Editing a minibinder against ribose 5-phosphate isomerase B

The target is bacterial ribose 5-phosphate isomerase B: MQTQFKLAIGCDLAAYDFKNRIYAELHSRGYTVTDVGCNSAQEGDYPVYARKVAELVQSGKVDKGILICGTGQGMAIAANKCKGIRCALCYDIFPALMSREHNNSNILATGAWMVSFEKAMDIIEAWLFGKYSPGRHDIRLDQLKEIEETRNA

The starting binder is: MAKIKEIVKQMTPRNSLRAMVKVQRELSEMGADDEDTEKAIRLVRDADLPEDLQDALARVARAWRAAEGEEDDKMRDYAKAFDNLYKVKRRNTR

Modelled complex:
């Protein structure tokens, strides 16, 4: 039985070729992927694309998102300003898996300058198949929600 | 165990890392104990995979099981086992 993931992917210009390669590979592996850009003829700063992916996750139009820039840092920063988004910046497989299992991350960020294409695919799939472990971690997620809602931090 | 057998039968060096994540997920969902984990390791040992990759997968499975209480030293061992699996996978997929 096949489970269909609905994904969104976005990048800035620095990661354009990297994102296209990842997009093609995810498609070939059977994922449904919405590509929000950037496009080769399009200029835009990374917060534009981070916001587009975050909005698709927030609305439920996709299940999870992937954001890529040079280092991934800007994408993670921008995405984490969006309500309900838990973006994990990862350059290795284990932290990506743990971000799902412990932190219920819903967006993964990585960097075109930081990891090979092959490593990025391994990071992404470990992340996608990682399952959140409800229980002791729920308390901390509630605290993150409280920070968002009170806006005092 | 039937889902784990299927995952392992389809395991190749190229898919081994994501397959191991799926095996761990299945073991967790069934409430697996040490004996179940060792059964999964035996399935990996019987698979048509390079011996170094079989060893790396077994190390991950045992480290995963040992880290169930999330003690710091066990979590570090588990992280190291995953790093090793990635290196061995690359060696076997060029």
């Amino acid at each position: 039985m096949q489970t269909q993931f609905k994904l969104a992917i976005g990048c800035d210009l620095a990661a354009y070729d990297f994102k296209n390669r990842i997009y093609a590979e995810l498609h070939s592996r059977g994922y449904t992927v919405t590509d929000v850009g950037c496009n080769s003829a399009q200029e835009g700063d990374y917060p534009v694309y981070a916001r587009k992916v975050a909005e698709l996750v927030q609305s439920g139009k996709v299940d999870k998102g992937i954001l890529i820039c040079g280092t991934g840092q800007g994408m993670a920063i921008a995405a984490n300003k969006c309500k309900g988004i838990r973006c994990a910046l990862c350059y290795d497989i284990f932290p990506a898996l743990m971000s799902r299992e412990h932190n219920n991350s819903n967006i993964l960020a990585t960097g075109a300058w930081m990891v090979s294409f092959e490593k990025a695919m391994d990071i992404i799939e470990a992340w996608l198949f990682g399952k959140y472990s409800p229980g002791r971690h729920d308390i901390r997620l509630d605290q993150l929600k409280e920070i968002e809602e009170t806006r005092n931090a | 165990m039937a889902k784990i057998k299927e995952i392992v039968k389809q395991m190749t060096p190229r898919n081994s890392l994501r397959a191991m994540v799926k095996v761990q997920r299945e073991l967790s969902e069934m409430g697996a104990d040490d004996e179940d984990t060792e059964k999964a390791i035996r399935l990996v040992r019987d698979a048509d995979l390079p011996e170094d990759l079989q060893d790396a997968l077994a190390r991950v499975a045992r480290a995963w099981r040992a880290a169930e209480g999330e003690e710091d030293d066990k979590m570090r061992d588990y992280a190291k086992a995953f790093d090793n699996l990635y290196k061995v996978k690359r060696r076997n997929t060029r």

All structures and outcomes here come from computed predictions of the interface, with no affinity measured.

What happens when the starting binder takes E29F, M75H and Y78F?

Result: The modelled interface deteriorates sharply, and the start remains the best design so far. The edits remove E29's salt bridge to the target's K131 and alter the side chains near the target's F94 and M98. The model cannot place the new binder reliably, so no single edit can be blamed.

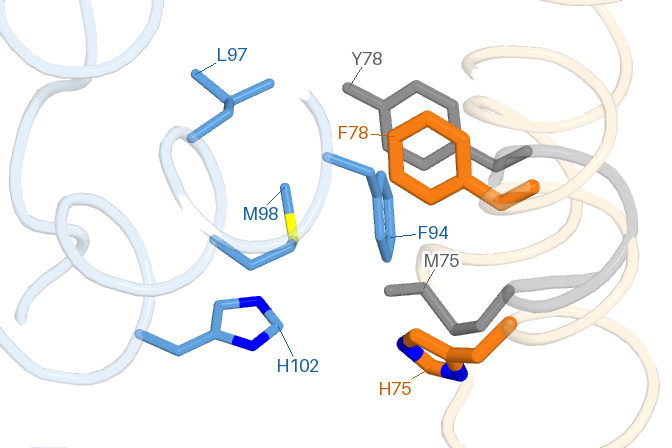
Y78F and M75H beside the target's F94, M98 and H102, with old side chains gray, new ones orange and target residues blue. Here and below, any dashes link polar atoms that lie close in one sampled model; the discussion ignores those that don't recur across predictions.

How does the start fare with K22D, Q24F and F82I?

Result: The prediction is about level, and the edits are dropped. I82 touches the target's I93, F94 and L97 just as F82 did, suggesting that this greasy patch accepts more than one hydrophobic shape. D22 gives up the contact with the target's F129, and F24 finds no lasting partner.

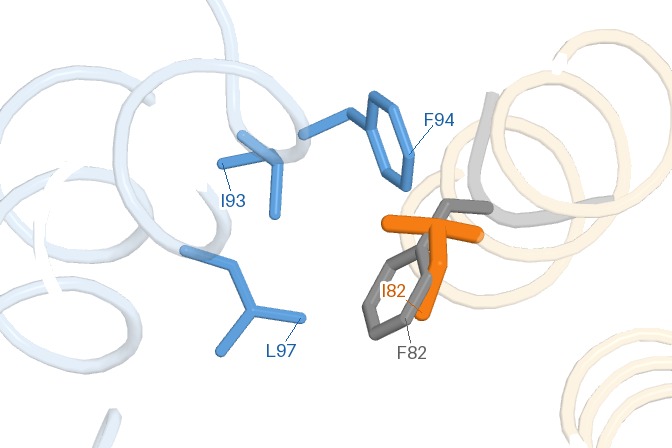
F82I with the target's I93, F94 and L97.

What about A79L with Y86N?

Result: This design is far less likely to bind, by the model, and is set aside. In the start, A79 rests on the target's F94, and Y86 lies against the target's I93 and K119. Asparagine offers much less surface than tyrosine, but without a dependable model of the complex the cause stays open.

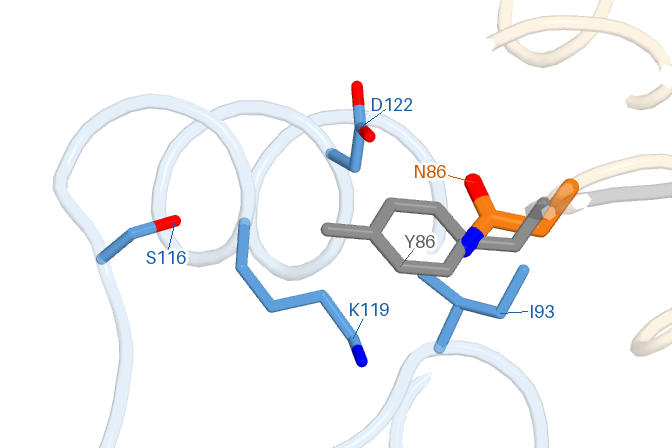
Y86N near the target's I93, K119 and D122.

What do L17K, R18K and E70D do together?

Result: They are predicted to destabilize the complex severely, so the start stays. L17K puts a charge where leucine met the target's hydrophobic I93. The other edits keep their charges but shorten side chains that formed salt bridges, R18 with the target's E125 and E70 with the target's R136. Any of these could matter, and no clear binding arrangement emerges.

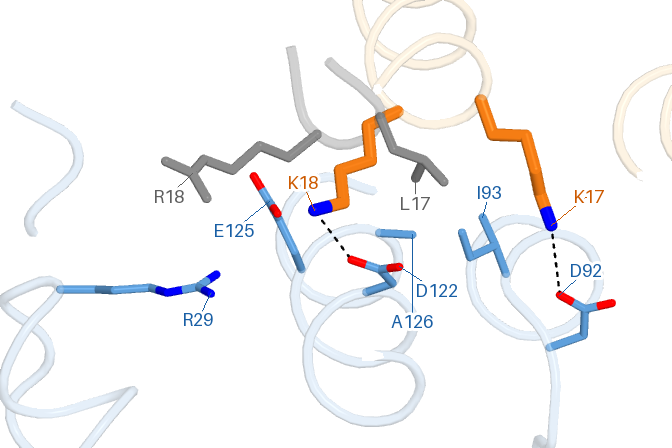
R18K and L17K near the target's R29, I93 and E125.

How does R25V do on its own?

Result: The modelled interface improves greatly, making this the best design so far. Both arginine and valine lie against the target's K131. Valine keeps that contact without bringing a positive charge toward the lysine, which plausibly explains the gain. Elsewhere the binder's D83 now sits near the target's D92, an apparently tolerable pairing of like charges.

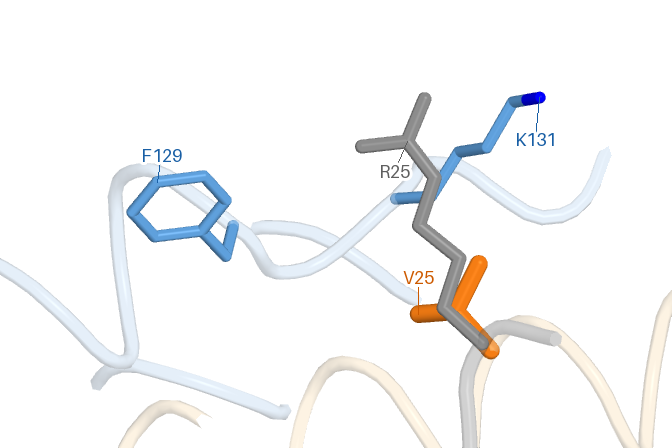
R25V beside the target's F129 and K131.

With V25 carried forward, what does Y86E do?

Result: The prediction hardly moves, and Y86 stays. Glutamate still touches the target's I93 and K119 and adds a salt bridge to that lysine. It also sits near the target's acidic D92 and D122, so attraction and repulsion may roughly cancel.

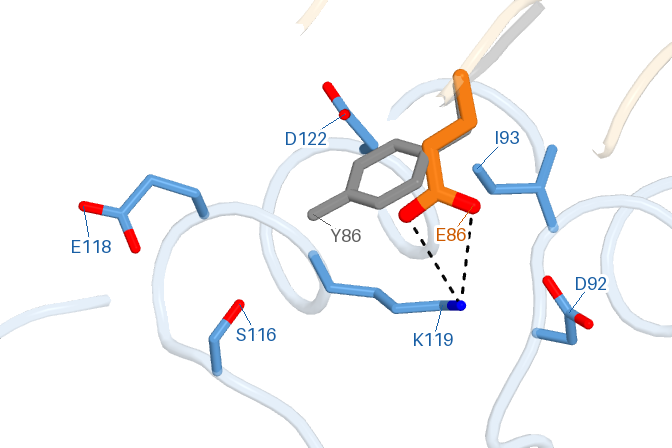
Y86E among the target's D92, I93, K119 and D122.

What if E29Y, E70Y and Y86R go in together?

Result: The design comes out far behind in the prediction and is discarded. The new tyrosines give up the salt bridges to the target's K131 and R136, along with the hydrogen bond to its H102. R86 brings a positive charge close to the target's K119. Each edit looks electrostatically unfavorable, though their shares cannot be separated.

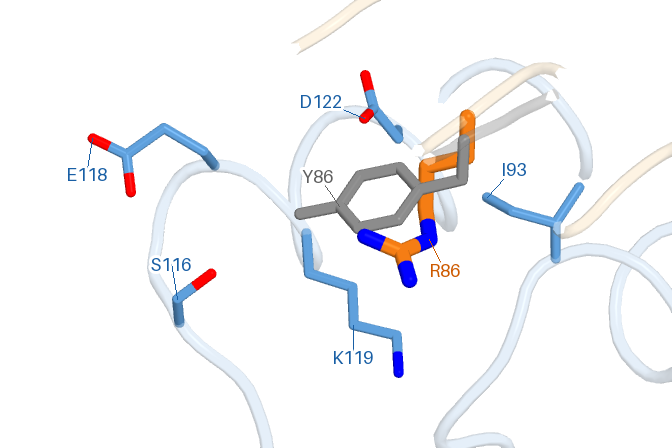
Y86R with the target's I93, K119 and D122.

How does the pair E29L and F82M fare?

Result: It is predicted to bind worse, and neither edit is kept. L29 still touches the target's K131 but cannot pair with its charge. M82 keeps contact with the target's I93 but not its L97, and the binder's Y78 leaves the target's M98. Both the missing salt bridge and the thinner hydrophobic contact may contribute.

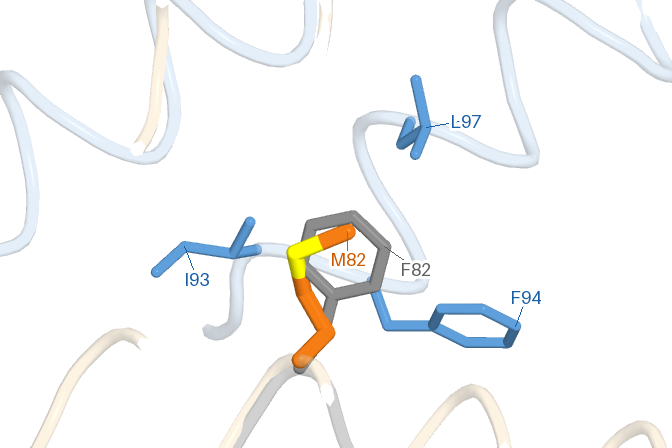
F82M beside the target's I93, F94 and L97.

What follows from V21T and E70L?

Result: The modelled interface deteriorates badly, so both are dropped. Threonine resembles valine in shape but brings a hydroxyl into a hydrophobic spot, and it keeps the target's F129 while losing A126. L70 touches the target's R136, but the salt bridge and the hydrogen bond to the target's H102 are gone. The binder's L17 also parts from the target's I93.

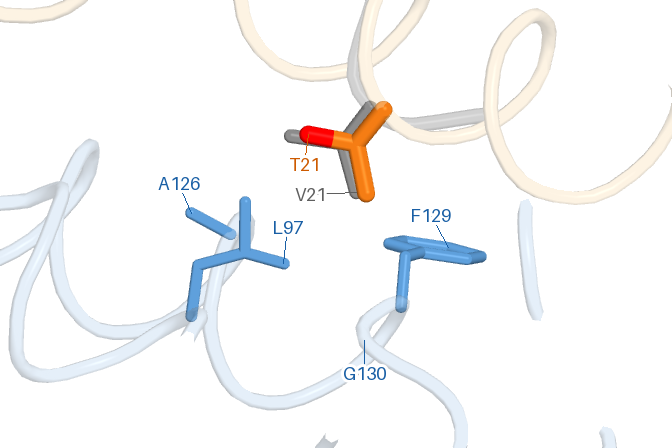
V21T near the target's L97, A126 and F129.

What about K22M with F82Y?

Result: The pair comes out ahead in the prediction and joins V25 in the best design so far. M22 rests on the target's F129, as lysine did, and Y82 keeps a ring against the target's I93 and L97. Uncharged methionine may suit an aromatic neighbor better, and the binder's R18 is no longer close to the target's like-charged R29. Neither edit can be credited alone.

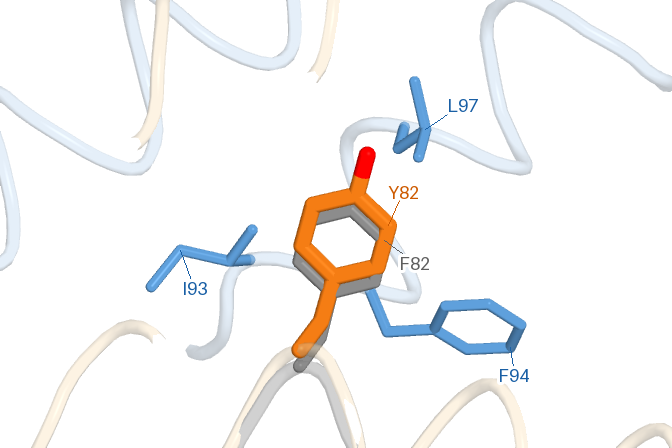
F82Y with the target's I93, F94 and L97.

On this new base, what do R18N and Y86H do?

Result: Binding is predicted to be much worse, and both are left out. N18 replaces the salt bridge to the target's E125 with a hydrogen bond, while H86 keeps tyrosine's neighbors and adds a hydrogen bond to the target's D122. The binder's R90 loses touch with the target's E118. The new hydrogen bonds apparently do not make up for what is lost.

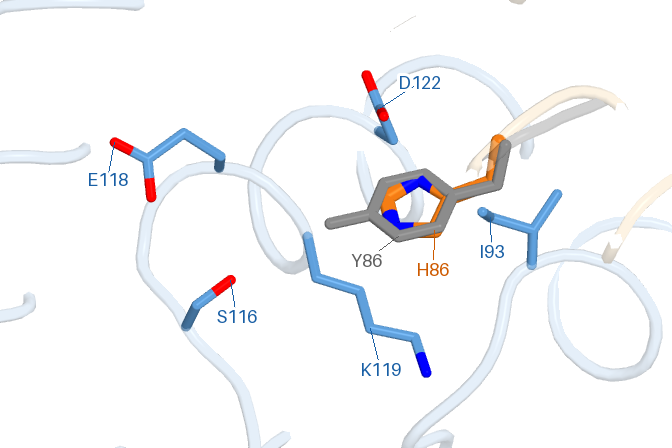
Y86H among the target's I93, E118, K119 and D122.

How does the design respond to V25A and Y78E?

Result: The modelled interface holds about steady, so the edits are not adopted. Alanine still reaches the target's K131, consistent with a small neutral side chain being enough there. E78 keeps the target's F94 but loses M98. New contacts may compensate: Y82 meets the target's F94, and Y86 hydrogen bonds to the backbone of the target's K119.

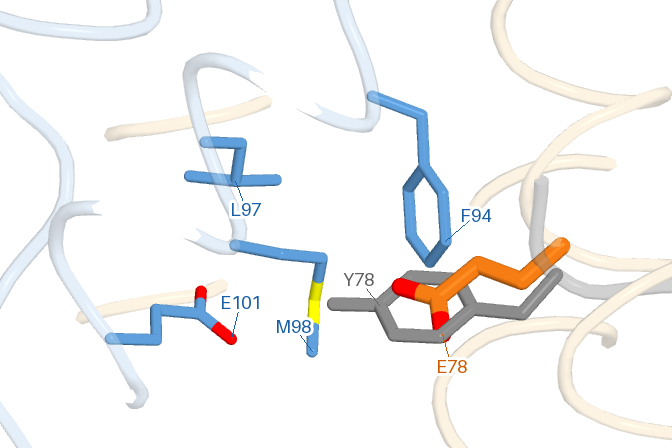
Y78E near the target's F94, M98 and E101.

What happens with V21W, Q24F and R90H?

Result: The design falls far behind in the prediction and is dropped. Valine nestled against the target's A126 and F129, whereas the much larger tryptophan meets its L97 and G130. The binder's M22, V25 and Y78 all lose contacts, which suggests that the bulk disturbs the fit. H90 also trades the target's E118 for a hydrogen bond to its D122, and F24 makes no lasting contact.

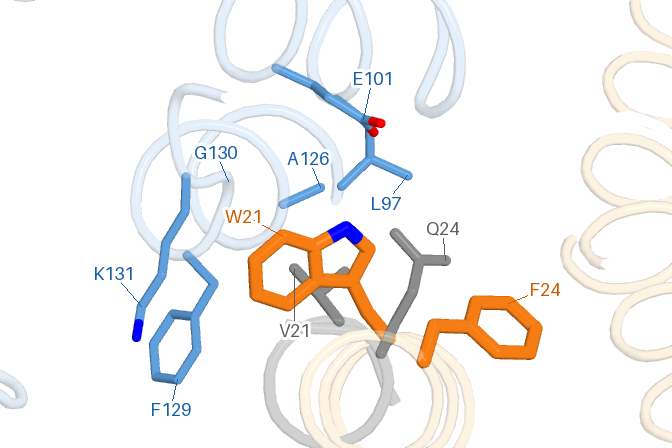
V21W and Q24F near the target's L97, A126, F129 and G130.

What does R18E do alone?

Result: It is predicted to destabilize the complex, so R18 stays. Glutamate still lies against the target's E125 and F129, but the salt bridge gives way to like charges near the target's E125 and D122. With no other edit involved, this points to charge mattering at position 18.

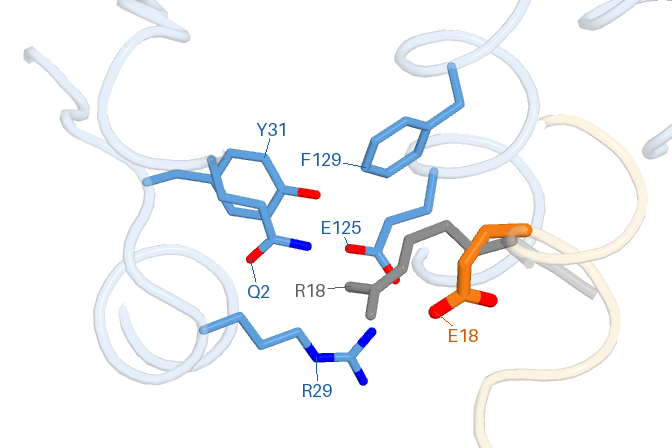
R18E beside the target's R29, E125 and F129.

And R18L combined with K89R and R90K?

Result: By the model, this design is much less likely to bind, and it is set aside. L18 touches the target's E125 and F129 without a salt bridge. R89 keeps the bridge to the target's D122 but fits less closely against it, and K90 loses the target's E118. Several losses along this acidic stretch may add up.

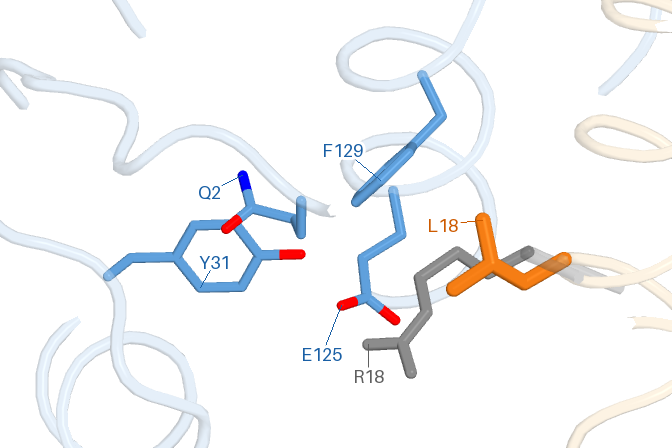
R18L with the target's Y31, E125 and F129.

How do L17I, Q24T and R90M fare?

Result: The modelled interface improves, and all three enter the best design so far. I17 touches the target's I93 and D122 as leucine did, M90 stays against the target's E118, and T24 has no steady partner. The binder's Y78 even loses the target's M98, so the contacts do not explain the gain.

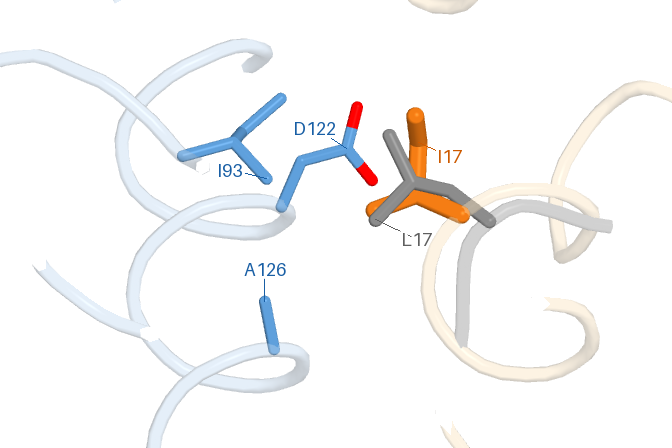
L17I beside the target's I93, D122 and A126.

Building on that design, what does A79K do?

Result: Predicted binding is essentially unchanged, and alanine is kept. Lysine rests on the target's F94 just as alanine does, and its charge finds no partner.

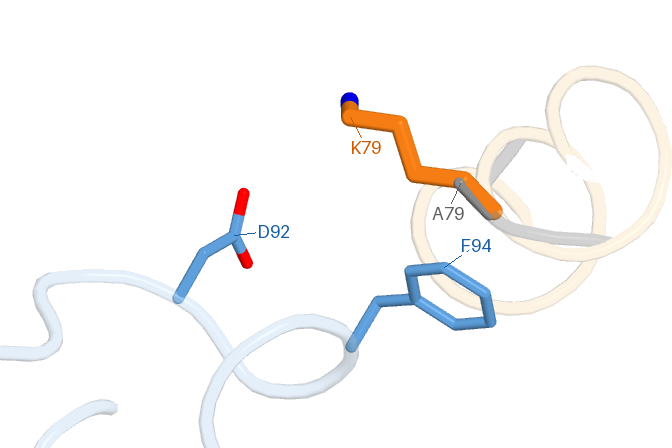
A79K near the target's D92 and F94.

What about A79R?

Result: The prediction is again about even, and A79 stays. Arginine also touches only the target's F94, suggesting that there is room here for a long side chain but little to gain from it.

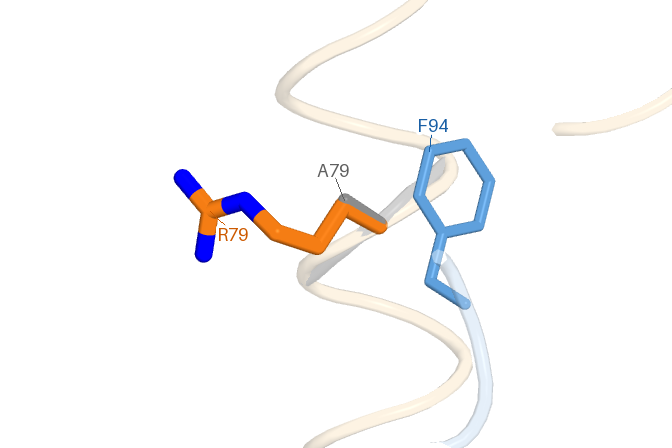
A79R beside the target's F94.

The best design overall carries L17I, K22M, Q24T, R25V, F82Y and R90M. Its interface is modelled with confidence, and it is predicted to bind far better than the start.

Its sequence is: MAKIKEIVKQMTPRNSIRAMVMVTVELSEMGADDEDTEKAIRLVRDADLPEDLQDALARVARAWRAAEGEEDDKMRDYAKAYDNLYKVKMRNTR

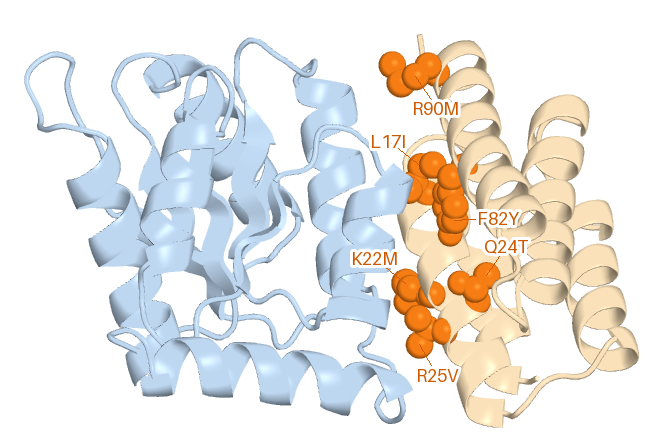
The whole final complex, with the target pale blue, the binder pale orange and side chains that differ from the start as orange spheres.

Against this target, the predictions favor two binder helices covering the hydrophobic surface formed by the target's I93, F94, L97, A126 and F129. On one helix, that means a branched hydrophobic side chain at 17, a compact valine at 21, and methionine as a good option at 22. The clearest single preference is for a small neutral residue over arginine at 25, beside the target's K131. On the other helix, tyrosine suits 82, though phenylalanine and isoleucine reach the same patch. Tyrosine also serves at 78 and 86, where glutamate appears tolerable, and 79 accepts alanine, lysine or arginine.

Around that core, the favored designs keep complementary charges: the binder's R18, E29, E70 and K89 pair with the target's E125, K131, R136 and D122, respectively. Only position 18 is tested alone, but every design that replaces E29 or E70 also falls behind. The predictions argue against an acid at 18 and, less certainly because those edits come in groups, against a charge at 17, a polar or bulky residue at 21, and asparagine, histidine or arginine at 86.